Swapping residues in an antibody Fv against a methionine sulfoxide reductase

The starting design was an antibody Fv sitting across a strand surface and neighbouring loops of peptide methionine sulfoxide reductase from Roseobacteraceae, possibly just one domain of it. All structures and binding effects here were computed, not measured.

Target: MAAFQALPAGTHIGKYQGARYVFSKTSFANGKSWKLVAEQLDGPDYISLNLYALQDRTVIRPCEMSLSKVCDFILGLRPEPEDQ

Starting design: VH: DVQLQESGPSLVKPSQTLSLTCSVTGDSITSNYWSWIRKFPGNRLEYMGYVDADGGTTYNPSLKSRISITRDTSKNQYYLDLNSVTTEDTATYYCANGHLSYWGQGTLVTVSA VL: DIVLTQSPATLSVTPGNSVSLSCRASQSIASFLHWYQQKSHESPRLLIKYVKYLLSGIPSRFSGSGSGTDFTLSINSVETEDFGMYFCQQSDQDIPTFGGGTKLEIK

This is the structural model for those sequences.
Amino acid sequence: MAAFQALPAGTHIGKYQGARYVFSKTSFANGKSWKLVAEQLDGPDYISLNLYALQDRTVIRPCEMSLSKVCDFILGLRPEPEDQ
Amino acid sequence: DVQLQESGPSLVKPSQTLSLTCSVTGDSITSNYWSWIRKFPGNRLEYMGYVDADGGTTYNPSLKSRISITRDTSKNQYYLDLNSVTTEDTATYYCANGHLSYWGQGTLVTVSA
Amino acid sequence: DIVLTQSPATLSVTPGNSVSLSCRASQSIASFLHWYQQKSHESPRLLIKYVKYLLSGIPSRFSGSGSGTDFTLSINSVETEDFGMYFCQQSDQDIPTFGGGTKLEIK
């Protein structure tokens, strides 16, 4: 959760496992829900998830792939500073 | 590295089912989602639907009553079935990964009596 | 559904000159706009994701700009291999849609 919150909002470049990704973090519902999509620029990988902030917990919902895949991506993604 | 190849008949009669196969190499079809797109005469592109990593499907509402996308994970293939075709379904059919960064060659399917 | 309107439908250009292709969305799609090239007898080739991010291997003469509803693909100093169809595509919805295309042809 802290790793997701540290990601910058909007569309940026980052690295994951040595590959470049474009990712986009956007909010809904007055900042209570978030969407993250990411796409590998030099390969086939794609990440999509929703994050819902409920009153007593946070829920991650992958859109088209496994929960472990999206969690590993969030933990390993390192934004590049050029888009600040 | 990721390669997709469509296969199936090039001619289908009206009212029949159009059935196509996409063979994927270089990636597992269970790692992400995979789609079908078609291009009509006159260059209009239509995203038809996808099958996700868990085998769930999402279809273009314009096709929902006629379309089925299935897969065989042991063959690393996924399939398009389009029921009750008309001449308006004549198009070049593409398979692609779901976010459309890798595409097959495309196969022309003509619906004609 | 989100309609993408591309203009002009056909654009004739002498190699070496620069061009801009327009894509307009019927509602805001933020930055969820992508560009493809399709040459005769080929499948679509992804050029640009999220307005401005070039895929690996795409020449730097291609660039993208815009946000919201108005988007532009620019080609600096068009080369002969650049002629063909160009499509925009939105991913703001689960089922994406495409523009009608711009044909880039030799003048």
């Amino acid at each position: 959760m802290a790793a997701f919150q540290a990601l910058p909002a909007g569309t940026h470049i980052g690295k994951y496992q040595g590959a470049r990704y474009v990712f986009s973090k956007t909010s809904f519902a007055n900042g209570k829900s978030w969407k993250l999509v990411a796409e590998q620029l030099d390969g086939p990988d794609y990440i999509s998830l929703n994050l819902y902030a409920l009153q007593d917990r946070t829920v991650i919902r992958p859109c088209e792939m496994s929960l472990s895949k999206v969690c590993d991506f969030i933990l390993g993604l390192r934004p590049e500073p050029e888009d600040q | 590295d990721v390669q997709l190849q469509e296969s199936g008949p090039s001619l289908v009669k009206p009212s029949q089912t159009l059935s196509l196969t996409c063979s994927v190499t270089g990636d597992s079809i269970t790692s992400n989602y995979w789609s079908w797109i078609r291009k009509f005469p006159g260059n209009r592109l239509e995203y038809m639907g996808y099958v996700d990593a868990d085998g769930g499907t999402t279809y273009n509402p314009s096709l929902k009553s006629r379309i089925s996308i299935t897969r065989d994970t042991s063959k690393n293939q996924y399939y398009l079935d389009l029921n009750s075709v008309t001449t308006e379904d004549t198009a070049t059919y593409y398979c692609a990964n779901g976010h459309l960064s890798y595409w097959g060659q495309g196969t022309l399917v003509t619906v004609s009596a | 559904d989100i309609v993408l309107t591309q203009s002009p439908a056909t654009l004739s250009v002498t190699p070496g000159n620069s061009v801009s292709l327009s894509c307009r969305a019927s509602q805001s799609i933020a930055s969820f706009l992508h560009w493809y090239q399709q040459k005769s007898h080929e499948s679509p080739r992804l050029l640009i994701k999220y307005v401005k991010y070039l895929l690996s291997g795409i020449p730097s003469r291609f660039s993208g700009s815009g946000s919201g509803t108005d988007f532009t693909l620019s080609i600096n100093s068009v080369e002969t291999e650049d002629f063909g169809m160009y499509f925009c595509q939105q991913s703001d919805q689960d089922i994406p849609t495409f523009g009608g295309g711009t044909k880039l042809e030799i003048k």

Numbering runs sequentially along each chain, not by an antibody scheme. Light Tyr50 and Tyr53 lay over the target's strands around Thr11 and Val22, and light Lys49 formed a salt bridge with target Glu39. Heavy Tyr102 rested against target Gly43 and Pro44, while heavy Tyr33 met target Tyr46 and Glu64. Below, the baseline means the best design so far.

1. Heavy Y33N with light Y50L was predicted to bind more weakly than the baseline. Heavy Tyr33 in CDR-H1 had covered target Tyr46 and Glu64, and light Tyr50 in CDR-L2 had hydrogen-bonded to target Glu39. The variant could not be placed reliably, leaving its contacts and each swap's share unknown.

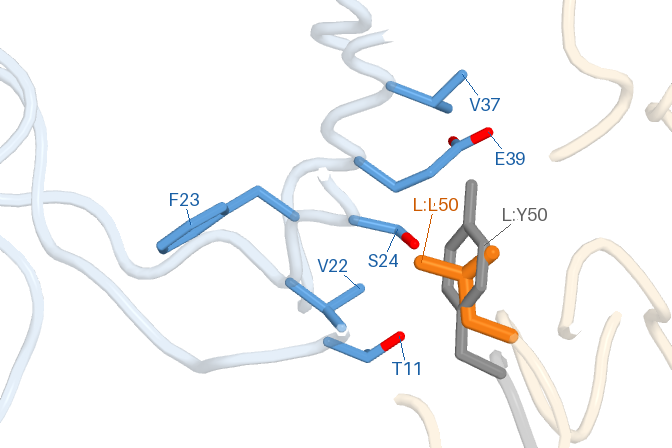
Light Y50L near target Thr11, Val22 and Glu39, with the old side chain gray, the new one orange and target residues blue. Dashes in these pictures mark polar contacts in a single prediction; the text goes by what most predictions agree on, which may be fewer bonds.

2. Modelling light L54S with light L55R suggested better binding, and both were kept. These CDR-L2 leucines had only grazed target Leu41. Now the Ser54 backbone hydrogen-bonded to target Arg20, Arg55 to the target Leu41 backbone, and light Ser56 to target Asp42. This polar network apparently outweighed lost contacts with target Thr11 and Val37.

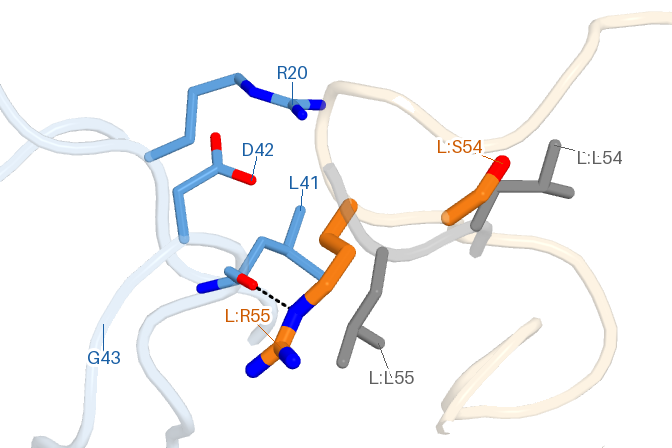
Light L54S and L55R beside target Arg20, Leu41 and Asp42.

3. For heavy D27N, the computed verdict was stronger binding, making this the baseline. In CDR-H1, Asn27 settled against target Pro44, which the aspartate had hardly reached, and light Ser56 gained a hydrogen bond to target Arg20. A neutral amide may be easier than a charge to place against proline.

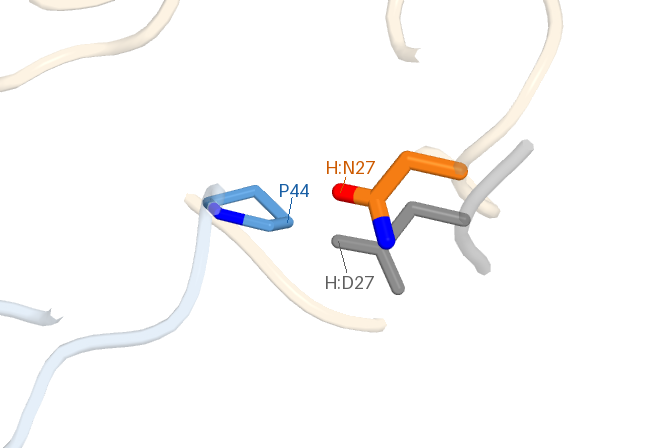
Heavy D27N beside target Pro44.

4. With heavy Y33K and heavy D54N, predicted affinity rose, and both were carried forward. Tyr33 had by then contacted only target Tyr46, whereas Lys33 also reached Glu64. Asn54 in CDR-H2 brushed target Cys63 and Glu64, where the aspartate had made no lasting contact. Both swaps added net positive charge near a glutamate, which plausibly helped, though no salt bridge appeared.

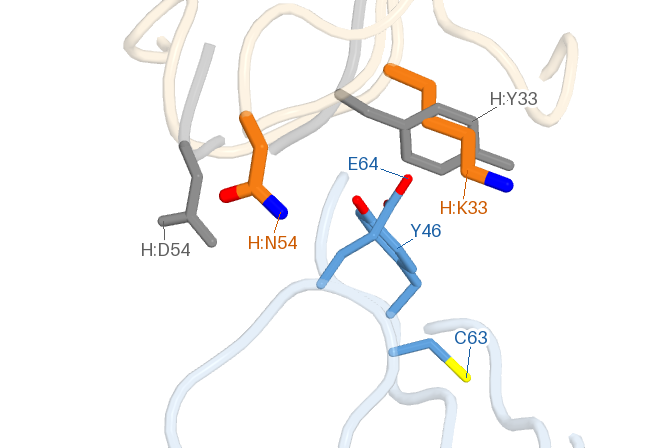
Heavy Y33K and D54N near target Tyr46, Cys63 and Glu64.

5. Light P96A and the baseline were expected to bind about equally, so the swap was not kept. Neither proline nor alanine at this CDR-L3 position made steady contact with the target.

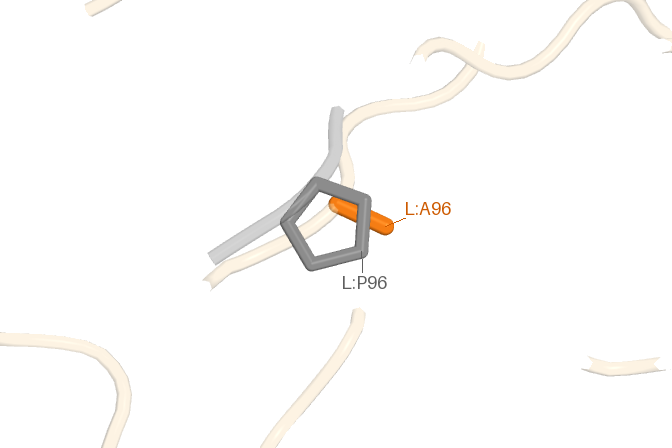
Light P96A, with no target residue close enough to draw.

6. Modelling light Y50A with light P96A suggested essentially unchanged binding, and the baseline stood. Ala50 lost the tyrosine's hydrogen bond to target Glu39 and only skimmed Thr11 and Val22, while Ala96 remained out of contact. New packing by light Ser31 against target Thr11 and light Lys49 against Glu39 may have compensated.

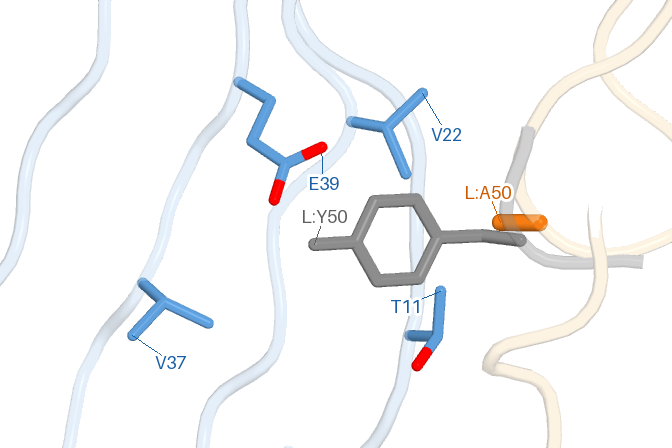
Light Y50A near target Thr11, Val22 and Glu39.

7. Heavy Y102S came out as weakening predicted binding and was dropped. The CDR-H3 tyrosine had lain against target Gly43 and Pro44, a backbone-rich surface suited to a flat ring. Serine, presumably too short, made no lasting contact.

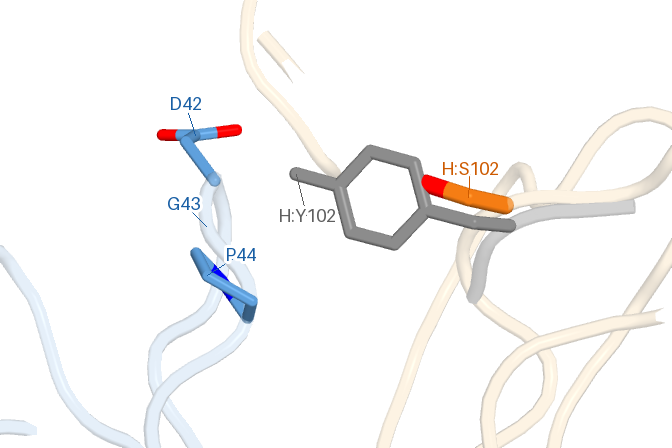
Heavy Y102S beside target Gly43 and Pro44.

8. With light K49R and light Y53F, predicted affinity fell sharply, and both were discarded. Framework Arg49 kept the salt bridge to target Glu39 and added contact with Val22, while Phe53 in CDR-L2 traded target His12 for Thr11. However, light Ser54 and Arg55 lost their hydrogen bonds to target Arg20 and Leu41. That disruption may explain the drop, but neither swap was isolated.

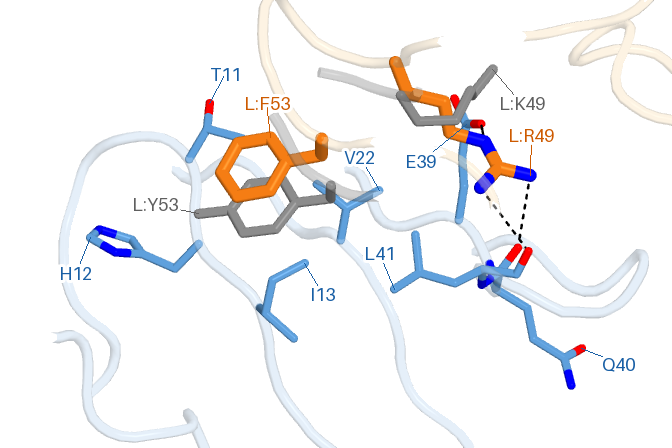
Light K49R and Y53F near target Thr11, Val22, Glu39 and Leu41.

9. Heavy N27Y with heavy Y102W was predicted to bind less tightly than the baseline and was rejected. Tyr27 still met target Pro44, but Trp102 contacted Asp42 and Gly43 instead of Gly43 and Pro44. Heavy Val2 also lost the proline, suggesting that the bulkier pair fitted this loop less well.

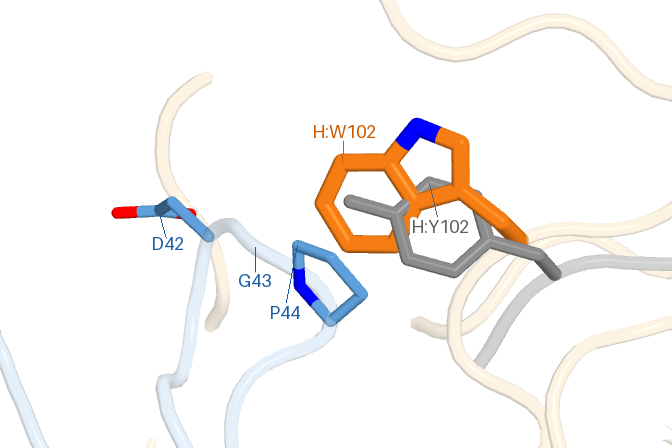
Heavy Y102W beside target Asp42, Gly43 and Pro44.

10. Modelling light R55N suggested much poorer binding, so arginine stayed. Asparagine lost the hydrogen bond to the target Leu41 backbone and most of the packing there. Light Ser54 and Ser56 also lost their bonds to target Arg20, so the long arginine probably supported the surrounding CDR-L2 network.

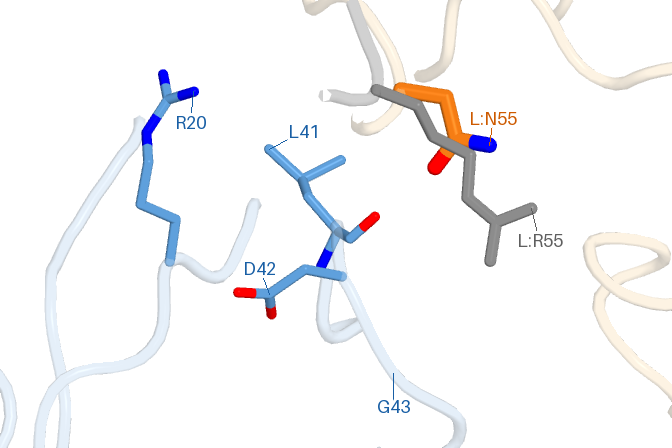
Light R55N near target Arg20, Leu41 and Asp42.

11. For heavy K33Y with light R55L, the computed verdict was weaker binding, and neither reversion was kept. Tyr33 retained target Tyr46 but lost Glu64. Leu55 still rested against target Leu41, but its side chain could not hydrogen-bond to the backbone. Either loss could have contributed.

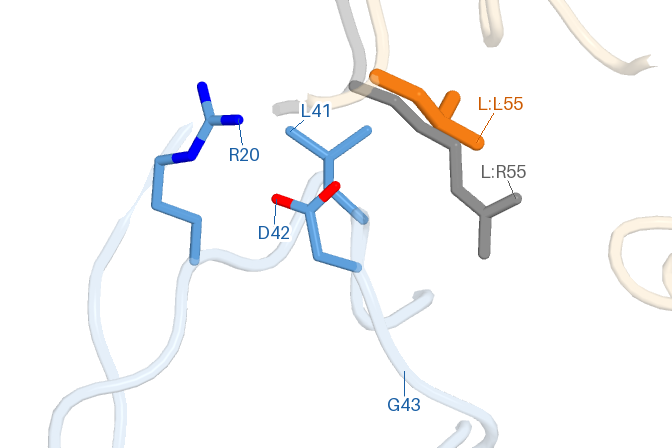
Light R55L near target Arg20, Leu41 and Asp42.

12. With light S56I, predicted affinity held about steady, and serine stayed. Isoleucine gave up side-chain hydrogen bonds to target Arg20 and Asp42, but kept the backbone bond to Asp42 and nestled against that residue, apparently an even trade.

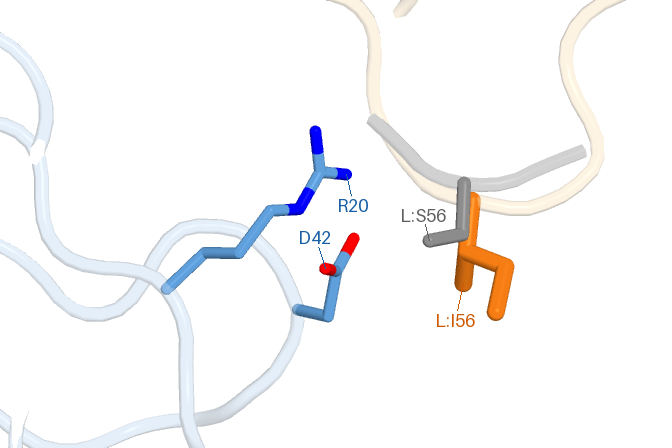
Light S56I beside target Arg20 and Asp42.

13. Light Y50D was expected to bind about as well as the baseline and was not adopted. Aspartate kept contact with target Thr11 and Val22, but replaced the hydrogen bond to Glu39 with a nearby like charge. New hydrogen bonds from heavy His99 to the target Gln40 and Gly43 backbone may have offset that.

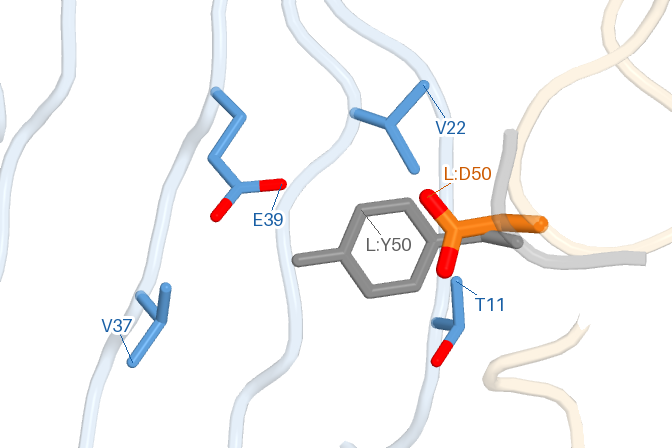
Light Y50D near target Thr11, Val22 and Glu39.

14. Modelling light S54R suggested little change in binding, so the baseline remained. The hydrogen bond to target Arg20 came from this position's backbone, and arginine preserved it.

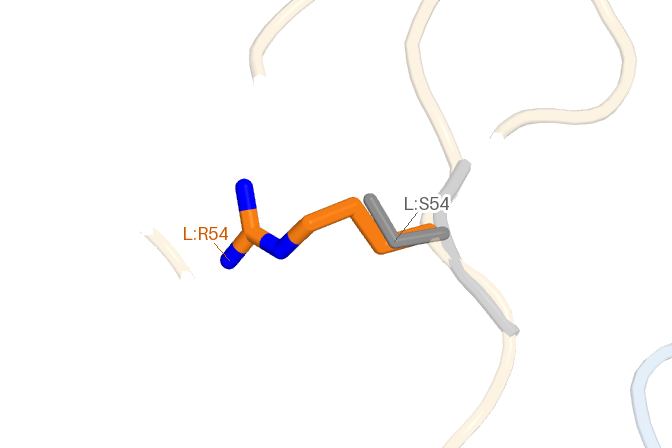
Light S54R, with no target residue close enough to draw.

15. Heavy S31D with light F32W came out as strongly weakening predicted binding and was dropped. In CDR-H1, position 31 traded a glancing contact with target Tyr46 for one with Lys69. In CDR-L1, Trp32 kept target Ser24 and added Val37. Heavy Lys33 lost target Glu64, but the contacts did not explain so large a fall.

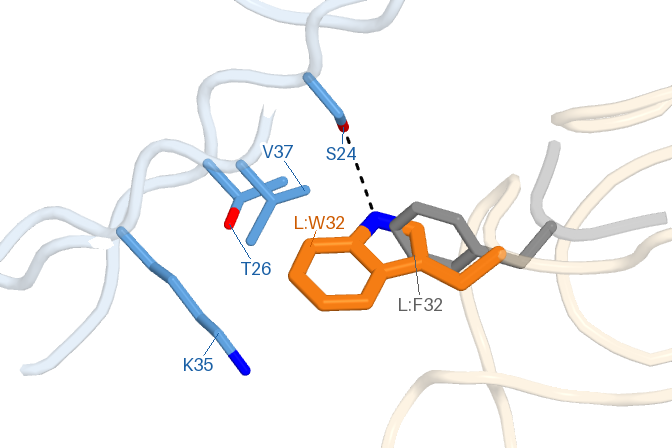
Light F32W near target Ser24 and Val37.

16. With heavy D52L, predicted affinity stayed about level, and the swap was not kept. Leucine in CDR-H2 still met target Glu64 and removed the like-charge pairing. Heavy Lys33 lost that glutamate and heavy Asn27 lost target Pro44, perhaps cancelling any benefit.

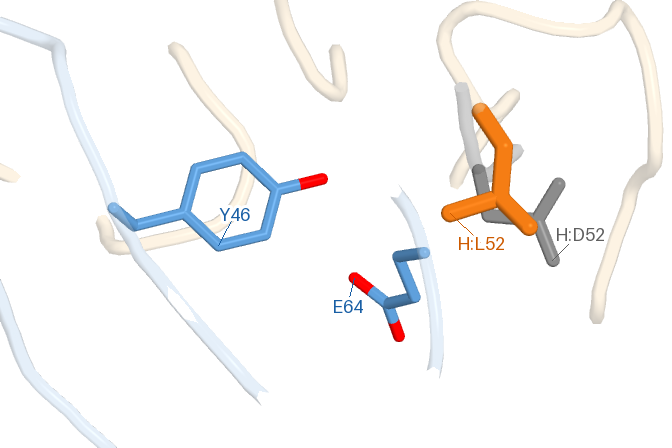
Heavy D52L near target Tyr46 and Glu64.

17. Heavy K33G was predicted to bind more weakly than the baseline, so lysine stayed. Glycine gave up both target Tyr46 and Glu64, and heavy Asn32 lost Tyr46 too. New hydrogen bonds elsewhere apparently could not replace the long side chain.

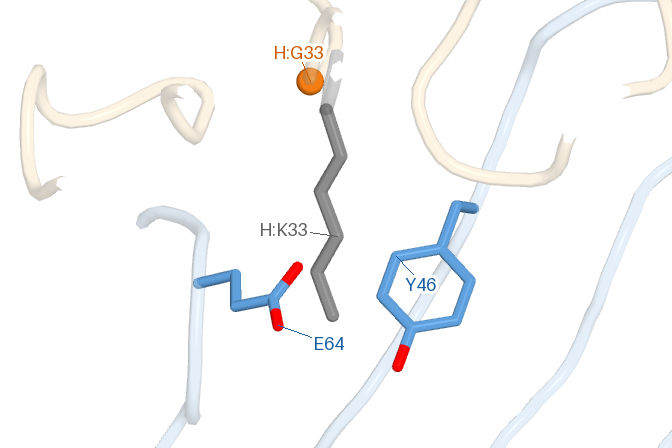
Heavy K33G near target Tyr46 and Glu64.

18. Modelling heavy Y102L with light R55W suggested far poorer binding, and both were rejected. The swaps replaced the ring against target Gly43 and Pro44 and the hydrogen-bond donor to target Leu41. No dependable placement emerged, so the new contacts were unknown.

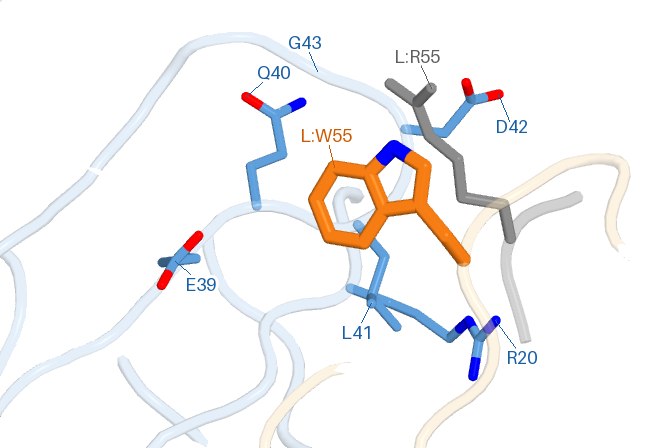
Light R55W near target Arg20, Leu41 and Asp42.

The best overall was design 4, carrying heavy D27N, Y33K and D54N with light L54S and L55R. It was predicted to bind far better than the start, with a confidently modelled interface.

Final design: VH: DVQLQESGPSLVKPSQTLSLTCSVTGNSITSNKWSWIRKFPGNRLEYMGYVDANGGTTYNPSLKSRISITRDTSKNQYYLDLNSVTTEDTATYYCANGHLSYWGQGTLVTVSA VL: DIVLTQSPATLSVTPGNSVSLSCRASQSIASFLHWYQQKSHESPRLLIKYVKYSRSGIPSRFSGSGSGTDFTLSINSVETEDFGMYFCQQSDQDIPTFGGGTKLEIK

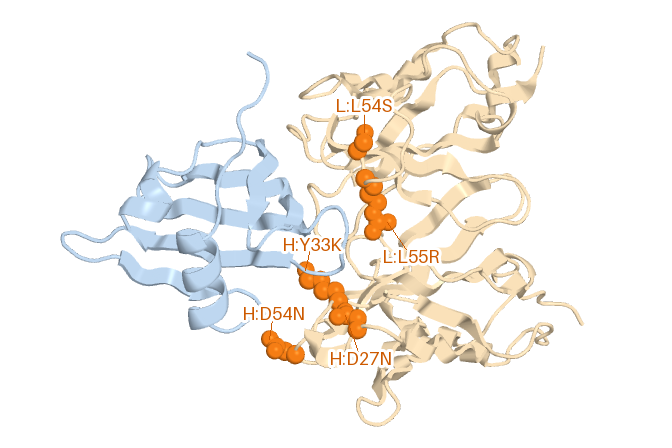
The final complex, with the target pale blue, the binder pale orange and side chains that differ from the start as orange spheres.

The predictions favored gripping the target's Leu41 to Pro44 loop with both chains. That meant arginine at light 55 for the Leu41 backbone, tyrosine at heavy 102 against Gly43 and Pro44, and neutral asparagine at heavy 27 beside Pro44. They also favored a long side chain at heavy 33, with lysine spanning target Tyr46 and Glu64. Light Lys49, paired with target Glu39, and light Tyr53, over the strands, were retained but never varied separately.

Light 50, 54, 56 and 96 and heavy 52 tolerated some swaps without predicted gain, and at light 54 and 56 the backbone hydrogen bonds survived a change of side chain. The predictions argued against shortening light 55, heavy 33 or heavy 102, and against disturbing the CDR-L2 hydrogen bonds to target Arg20 and Leu41. Extra bulk at heavy 102 or light 32 also looked unpromising, though each was tried only alongside another swap.